# Shaping an antibody against Snakin-1

Our target was Snakin-1: MKLIKVASALESPGALQPTVDCGNECSRRCADAGVQDRCLKYCGICCRLCKCVPSGTYGNKHECACYRDKLSSKGKPKCP

We began with this antibody Fv, numbered sequentially along each chain: VH: QVQLQESGPGLVAPSQSLSITCTVSGFSLTDDHVNWVRQPPGKGLEWLGMIHWGGNTQYNSALKSRLSISKDNSKSQVFLKMNSLHTDDTARYYCARKEPDGRTYWGQGTTVTVSS VL: DIVLTQSPASLSASVGETVTITCRASGNVFRLLAWYQQKQGKSPQLLVYYANKLFDGVPSRFSGSGSGTQYSLKINSLQPDDFGSYYCQHNFGRKTFGGGTKLEIK

Backbone model:
């Protein structure tokens, strides 16, 4: 019996277009946030615009240039 | 080398307050979160709380009214304070650094005994 | 708060056997699930993080798997050094631990 993690990755057929599940990605991203509702709000906005959320619960913004570069009206990073 | 070292009082009387200092090296407190965990003798691990790299805190719901976590970034120190100690608070207390991907580095822990 | 139910609570096995420990979460933890080993009198040692990633220096006979609410730690070819307690912990919000599994080597 194949391990679920390996079988799922190797056995997944079909030509599904890559999509970002912003709900799932932002739940992960905001797991350590001090103000979780605020994190989820802005992560959601940025994810919908950029179609990318950096890995981990913080940092790694180099993985998503759009997400990294969004600024608030006050000139500070918008995306958590 | 990432290192964390806890320093605490050892023996404390009931109803008093506990203060433990976690001194860190090999990383900046402005880059990563620090967690506090305790383990009563012969029992499992209990998460106490976390201080976010930006300074916000989260606490164990059952202990929130008695816990305070703070830090001094320039001294590389994180502080745990627990008020109104009871004998059930006897435990080994740990601090741990958590990286964004979930890697975690633990201190050796310090034993606190709450007894009259 | 998300509750982790870890099973079995205790387990006896012989050197060379393969064992599996499970951790069930009361809600989705988005693969933010870690496994620790703790030997008597020592600090917990991270084995696996993010469900299936081995921490540095951990032997490949340890492996983690799972997603959503169901996670497992598998230990192939048990060694005498594997005796101790094992804990799962989720890292989604308030970071609760499972109740632990005591592994005794016959």

Every structure and binding effect here was a prediction, drawn from computer-built interfaces rather than measured.

## 1. Light-chain L32F/N91D

We started with light-chain L32F/N91D, and the modelled interface deteriorated. These changes put a ring in CDR-L1 and a negative charge in CDR-L3. Neither this design nor the starting antibody could be placed reliably on the target, so contacts offered no explanation. The starting antibody remained the template, meaning the best design so far.

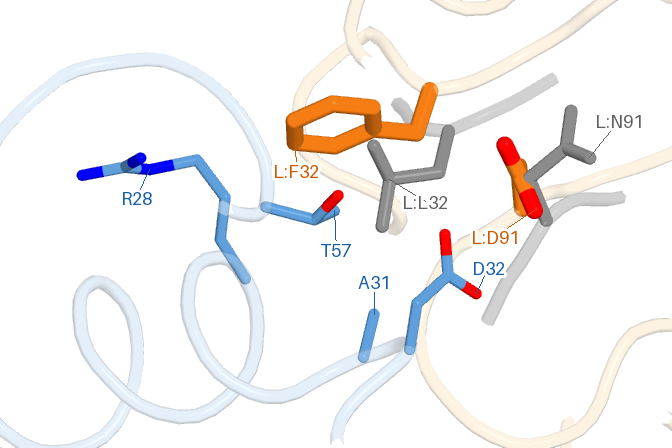
Light-chain L32F/N91D, with old side chains gray, new ones orange, and target R28, A31, D32 and T57 blue. Here and below, any dashes link polar atoms that lie close in one sampled model; the text counts only contacts that most of the models share.

## 2. Heavy-chain P100R

With heavy-chain P100R, the modelled interface also deteriorated. A rigid proline in CDR-H3 became a long, positively charged arginine, but the pose stayed uncertain and the change was dropped.

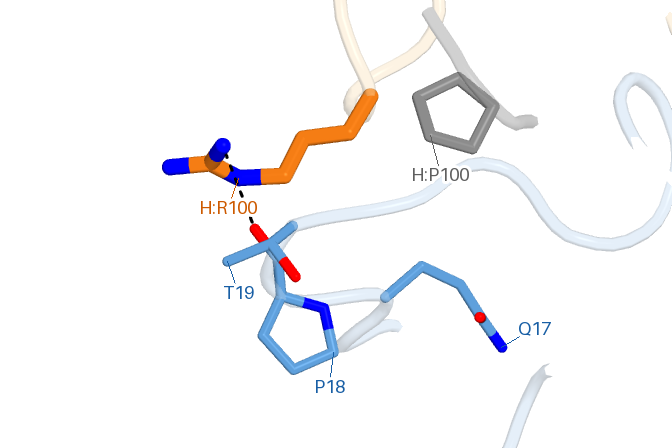
Heavy-chain P100R with target Q17, P18 and T19, the old binder overlaid on the new pose.

## 3. Light-chain Y50W

Next came light-chain Y50W, which made the modelled interface worse. CDR-L2 traded tyrosine for a larger ring system, with no dependable pose to show us why that hurt. The template stood.

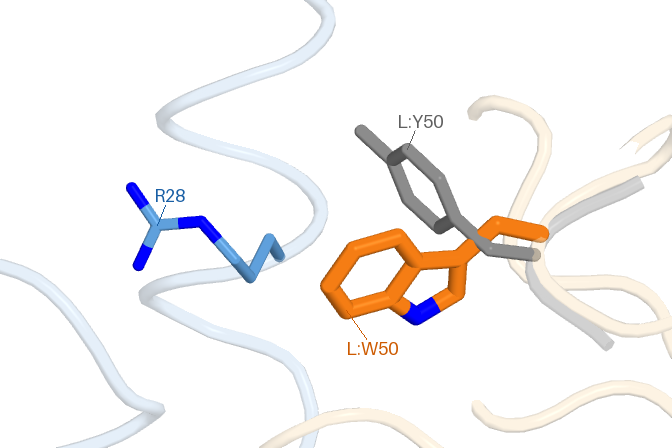
Light-chain Y50W with target R28, the old binder overlaid on the new pose.

## 4. Heavy-chain D32T/P100T and light-chain F92V

Heavy-chain D32T/P100T arrived with light-chain F92V, and the modelled interface deteriorated. An acid, a proline and an aromatic ring all gave way to small branched residues. How the antibody sat remained unresolved, and none was kept.

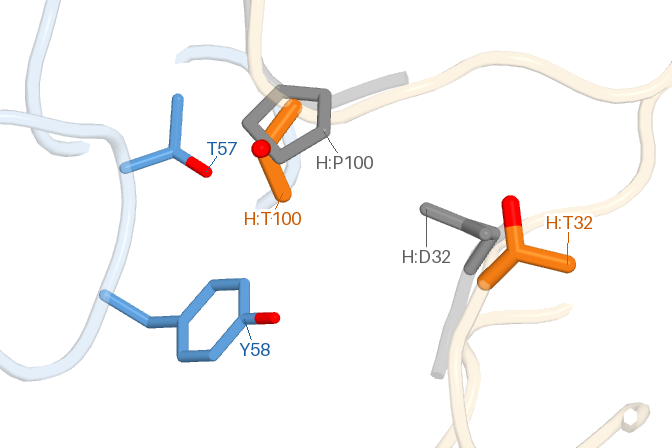
Heavy-chain D32T/P100T with target T57 and Y58, the old binder overlaid on the new pose.

## 5. Heavy-chain D31P and light-chain Y50R/G93R

Combining heavy-chain D31P with light-chain Y50R/G93R gave a poorer modelled interface. The design was more positive and probably had stiffer loops, but without a trustworthy pose we could blame neither property. It was set aside.

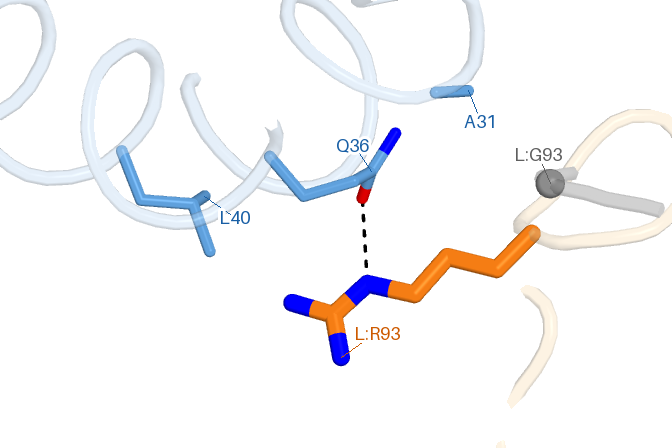
Light-chain G93R with target A31, Q36 and L40.

## 6. Heavy-chain H52K and light-chain F30R

Heavy-chain H52K with light-chain F30R left the modelled interface about level. Adding positive charge to CDR-H2 and CDR-L1 did not settle the pose, so we stayed with the starting antibody.

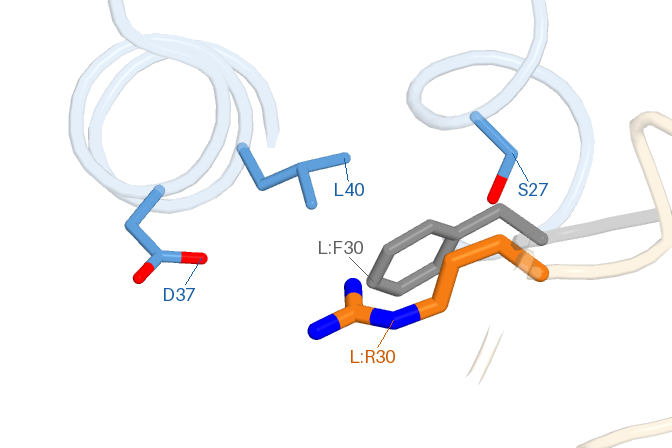
Light-chain F30R with target S27, D37 and L40, the old binder overlaid on the new pose.

## 7. Light-chain L32V/F92A

With light-chain L32V/F92A, the modelled interface improved, and this design became the template. Now we had a pose to read. Light-chain V32 rested against R28 in a target helix, while light-chain A92 just grazed target A31, D32 and T57.

Both side chains had shrunk, so perhaps the lost bulk let the light-chain loops approach the target. Because they changed together, neither could take the credit alone.

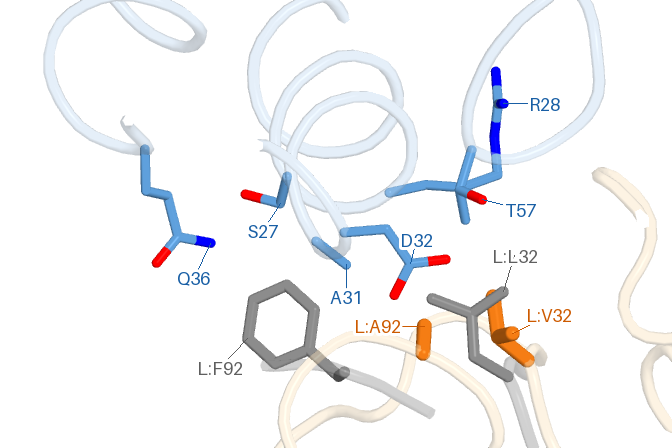
Light-chain L32V/F92A with target S27, R28, A31, D32, Q36 and T57.

## 8. Heavy-chain W53H and light-chain F30Y/N91I

Heavy-chain W53H came with light-chain F30Y/N91I, and the modelled interface improved greatly. All three were carried forward. In CDR-H2, histidine lay against target Y58, as tryptophan had. In CDR-L1, tyrosine kept phenylalanine's contacts with target N24 and S27 and also reached G23. Light-chain I91 brushed target A31 and D32, where asparagine had made no steady contact.

The pose shifted too. Target D32 gained a hydrogen bond from heavy-chain H33 and packing from heavy-chain K98. Target Y58 now hydrogen-bonded to the backbone of heavy-chain D31 instead of to heavy-chain D32. Heavy-chain N56 left target G34, and heavy-chain K98 lost its bond to target T57. The benefit may have come from this overall reseating, though no single change was isolated.

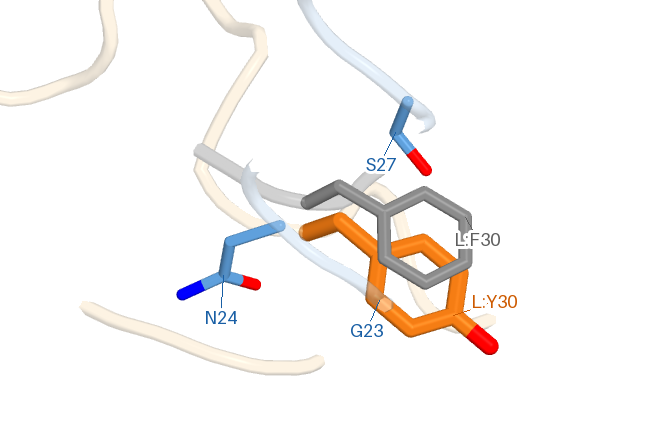
Light-chain F30Y with target G23, N24 and S27, the old binder overlaid on the new pose.

## 9. Light-chain Y50W/G93K/K95D

Under light-chain Y50W/G93K/K95D, the modelled interface deteriorated sharply, and the template stood. Light-chain Y50 had leaned on target R28, and light-chain G93 had shared a backbone-to-backbone hydrogen bond with target A31. Light-chain K95 had bonded to that same alanine's backbone and formed a salt bridge with target D32.

Afterwards, no reliable pose remained. Putting an acid beside target D32 was a plausible cause, but there were three suspects.

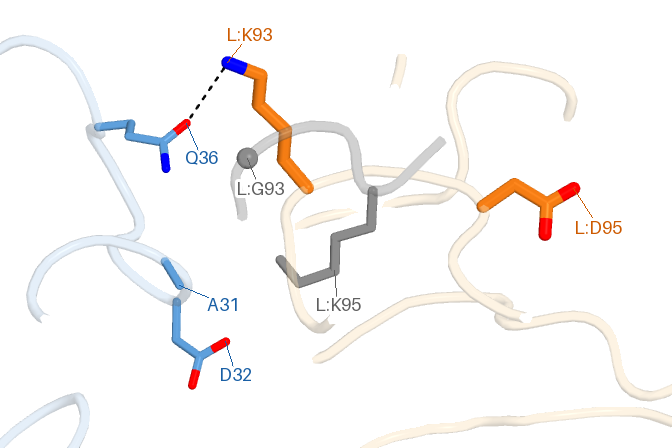
Light-chain G93K/K95D with target A31, D32 and Q36.

## 10. Light-chain K95N

Light-chain K95N, on its own, made the modelled interface far worse and was discarded. Once again the pose became uncertain. Asparagine could offer hydrogen bonds, but it lacked the charge and reach with which lysine had engaged target D32 and A31. This suggested that the lysine was an anchor: removing it hurt even without introducing an opposite charge.

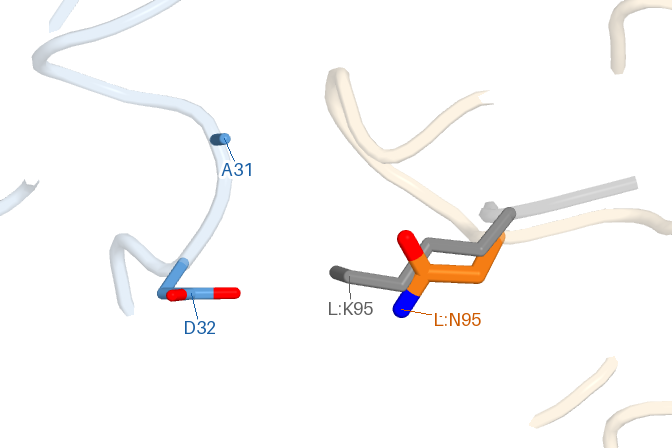
Light-chain K95N with target A31 and D32.

## 11. Heavy-chain P100A and light-chain G93Y

When heavy-chain P100A was paired with light-chain G93Y, the modelled interface deteriorated badly, and neither was kept. Alanine preserved proline's backbone hydrogen bond with target T57 and its packing against target Y58. The new tyrosine touched target Q36, but glycine's backbone bond to target A31 was gone.

That loss looked the likelier cause, although the pair was not separated. Renewed contacts from heavy-chain D32 to target Y58 and heavy-chain N56 to target G34 did not compensate.

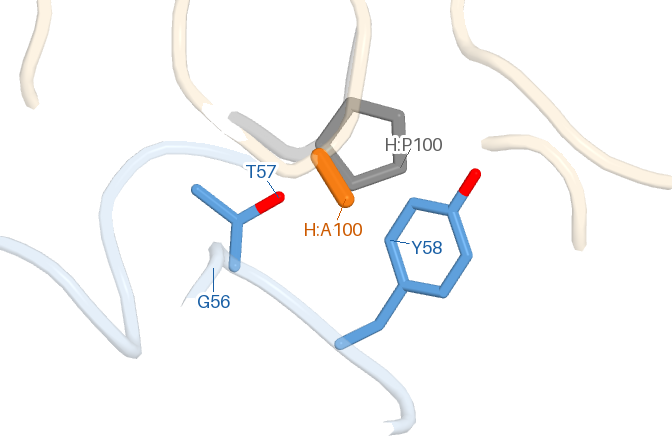
Heavy-chain P100A with target G56, T57 and Y58.

## 12. Light-chain I91L

Light-chain I91L caused a large deterioration in the modelled interface, so isoleucine stayed. It had only skimmed target A31 and D32, and leucine likewise skimmed target D32 and T57, which explained little.

Elsewhere, heavy-chain H33 lost its bond to target D32, and light-chain Y30 and V32 lost target G23 and S27, respectively. The heavy-chain D32, N56 and K98 contacts shed in design 8 returned. Isoleucine, branching closer to the backbone, may therefore have supported the newer seating.

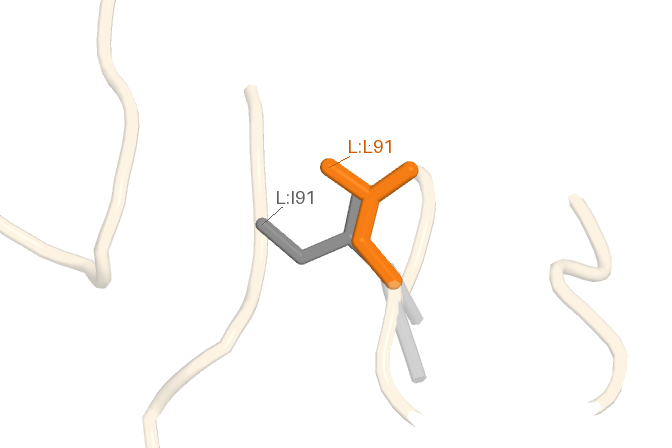
Light-chain I91L, the old binder overlaid on the new pose, with no target residue near enough to draw.

## 13. Heavy-chain P100N

Heavy-chain P100N improved the modelled interface and gave us a new template. Asparagine retained proline's backbone bond with target T57 and its contact with Y58. It added packing against target G56, plus hydrogen bonds to the T57 side chain and the backbones of T57 and Y58.

A short amide, able to both donate and accept hydrogen bonds, apparently suited this target loop. Alanine had added no such bonds, while arginine and threonine had been tried before there was a settled pose, making them poor comparisons.

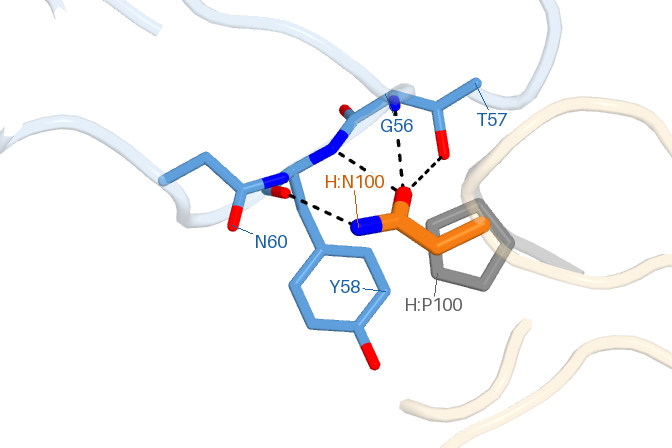
Heavy-chain P100N with target G56, T57, Y58 and N60.

## 14. Light-chain G93P

After light-chain G93P, the modelled interface deteriorated steeply, and glycine was retained. Proline met target Q36 but gave up the backbone bond to target A31. Lacking an amide hydrogen and constrained by its ring, it was probably unable to hold that bonding geometry. A new bond from heavy-chain H52 to the backbone of target D32 did not rescue the design.

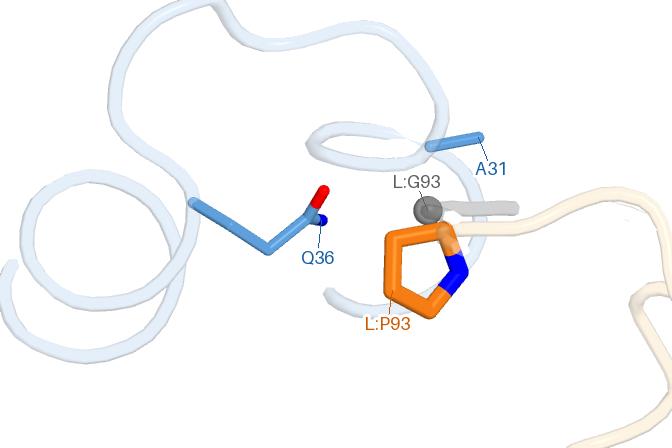
Light-chain G93P with target A31 and Q36.

## 15. Light-chain Y50F/G93P

Light-chain Y50F/G93P left the modelled interface much worse than the template's and was dropped. Phenylalanine still lay against target R28, as tyrosine had, although light-chain V32 lost its contact there. Proline again exchanged the bond to target A31 for contact with Q36, while heavy-chain N100 gained a backbone bond to target T57. Since proline alone had been so damaging, we learned little about the tyrosine's hydroxyl.

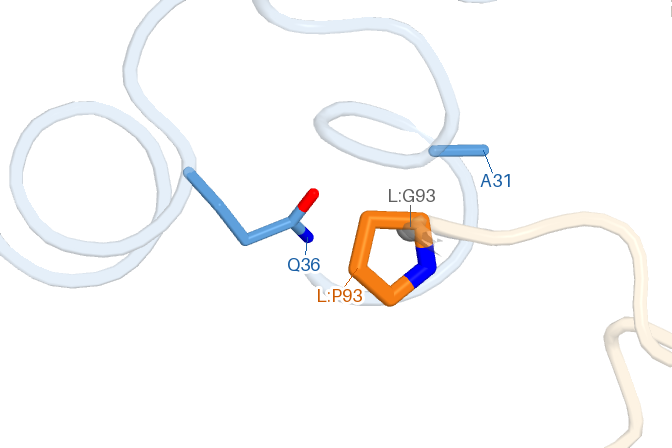
Light-chain G93P in this design, with target A31 and Q36.

## 16. Heavy-chain H33R and light-chain G93I

With heavy-chain H33R and light-chain G93I, the modelled interface held roughly steady, and the template was unchanged. In CDR-H1, histidine had touched and hydrogen-bonded to target D32. Arginine formed a salt bridge there, packed against target D32 and Y58, and bonded to T57. Heavy-chain H52 also picked up the backbone of target D32.

Isoleucine reached target Q36 while keeping the backbone bond to A31. So that bond perhaps mattered more than glycine itself, although one change could have masked the other's cost.

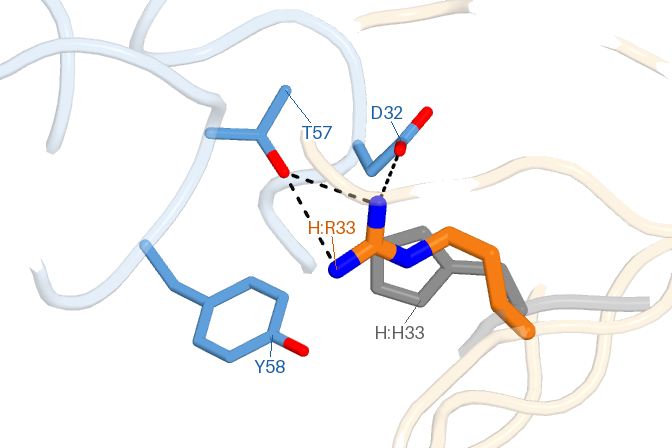
Heavy-chain H33R with target D32, T57 and Y58.

## 17. Heavy-chain H52N

Then came heavy-chain H52N, and the modelled interface improved, making this the template. Histidine had simply rested against target D32, whereas asparagine hydrogen-bonded to its backbone. Heavy-chain H33 gained packing against target Y58, and heavy-chain N56 against target G34.

Histidine had made a similar bond in designs 14 and 16 without a net gain. Here the smaller amide may have supplied it while letting its neighbours settle closer.

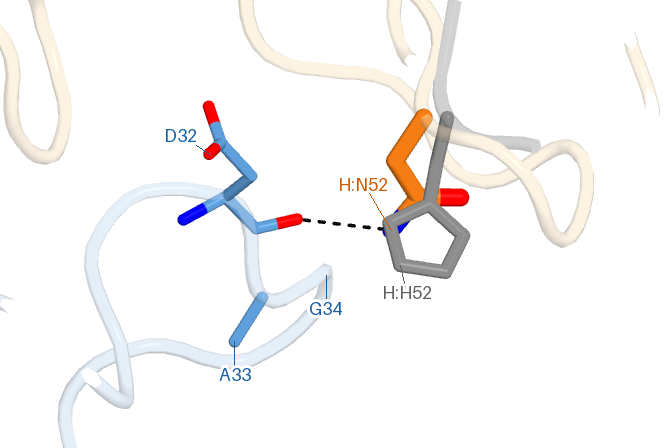
Heavy-chain H52N with target D32, A33 and G34.

## 18. Light-chain Y50R/G93Y

Light-chain Y50R/G93Y brought a severe deterioration of the modelled interface and was not kept. Arginine preserved the contact with target R28 but put two positive charges together. The new tyrosine touched target Q36 and lost glycine's backbone bond to A31. Light-chain A92 also slipped off target A31, though heavy-chain H33 gained a bond to target D32. Repulsion and the loosened hold on target A31 could both have contributed.

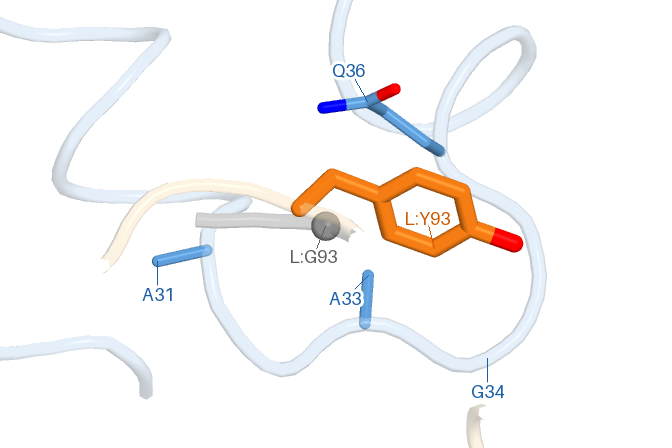
Light-chain G93Y with target A31, A33, G34 and Q36.

## What the predictions favored

The best was design 17, carrying heavy-chain H52N/W53H/P100N and light-chain F30Y/L32V/N91I/F92A. Its modelled interface was confidently placed and greatly improved over the start.

Its sequence was: VH: QVQLQESGPGLVAPSQSLSITCTVSGFSLTDDHVNWVRQPPGKGLEWLGMINHGGNTQYNSALKSRLSISKDNSKSQVFLKMNSLHTDDTARYYCARKENDGRTYWGQGTTVTVSS VL: DIVLTQSPASLSASVGETVTITCRASGNVYRVLAWYQQKQGKSPQLLVYYANKLFDGVPSRFSGSGSGTQYSLKINSLQPDDFGSYYCQHIAGRKTFGGGTKLEIK

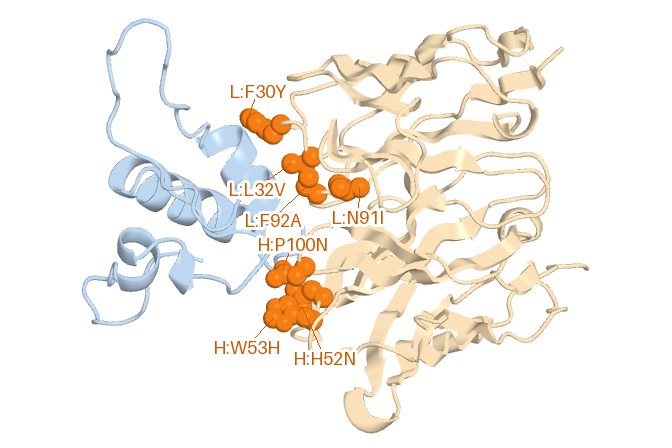
The final complex, with the target pale blue, the binder pale orange, and side chains differing from the start as orange spheres.

So what did Snakin-1 want? Around target A31 and D32, the predictions favored positive charge and backbone hydrogen bonds. Light-chain K95 and heavy-chain K98 supplied the salt bridges, while light-chain G93 and the short amide of heavy-chain N52 held the target's backbone.

At target T57 and Y58, they favored another short amide, heavy-chain N100, with the rings of heavy-chain H33 and H53 against the tyrosine. Along the target helix, the preferred combination was aromatic light-chain Y30 and Y50 with compact V32, accompanied by I91 and a small A92 in CDR-L3.

The predictions argued against removing the lysine at light-chain 95, swapping isoleucine for leucine at light-chain 91 and, less certainly, facing target R28 with another positive charge. Most consistently, they disfavored designs in which light-chain position 93 gave up its backbone bond to target A31, even when it gained a contact in return.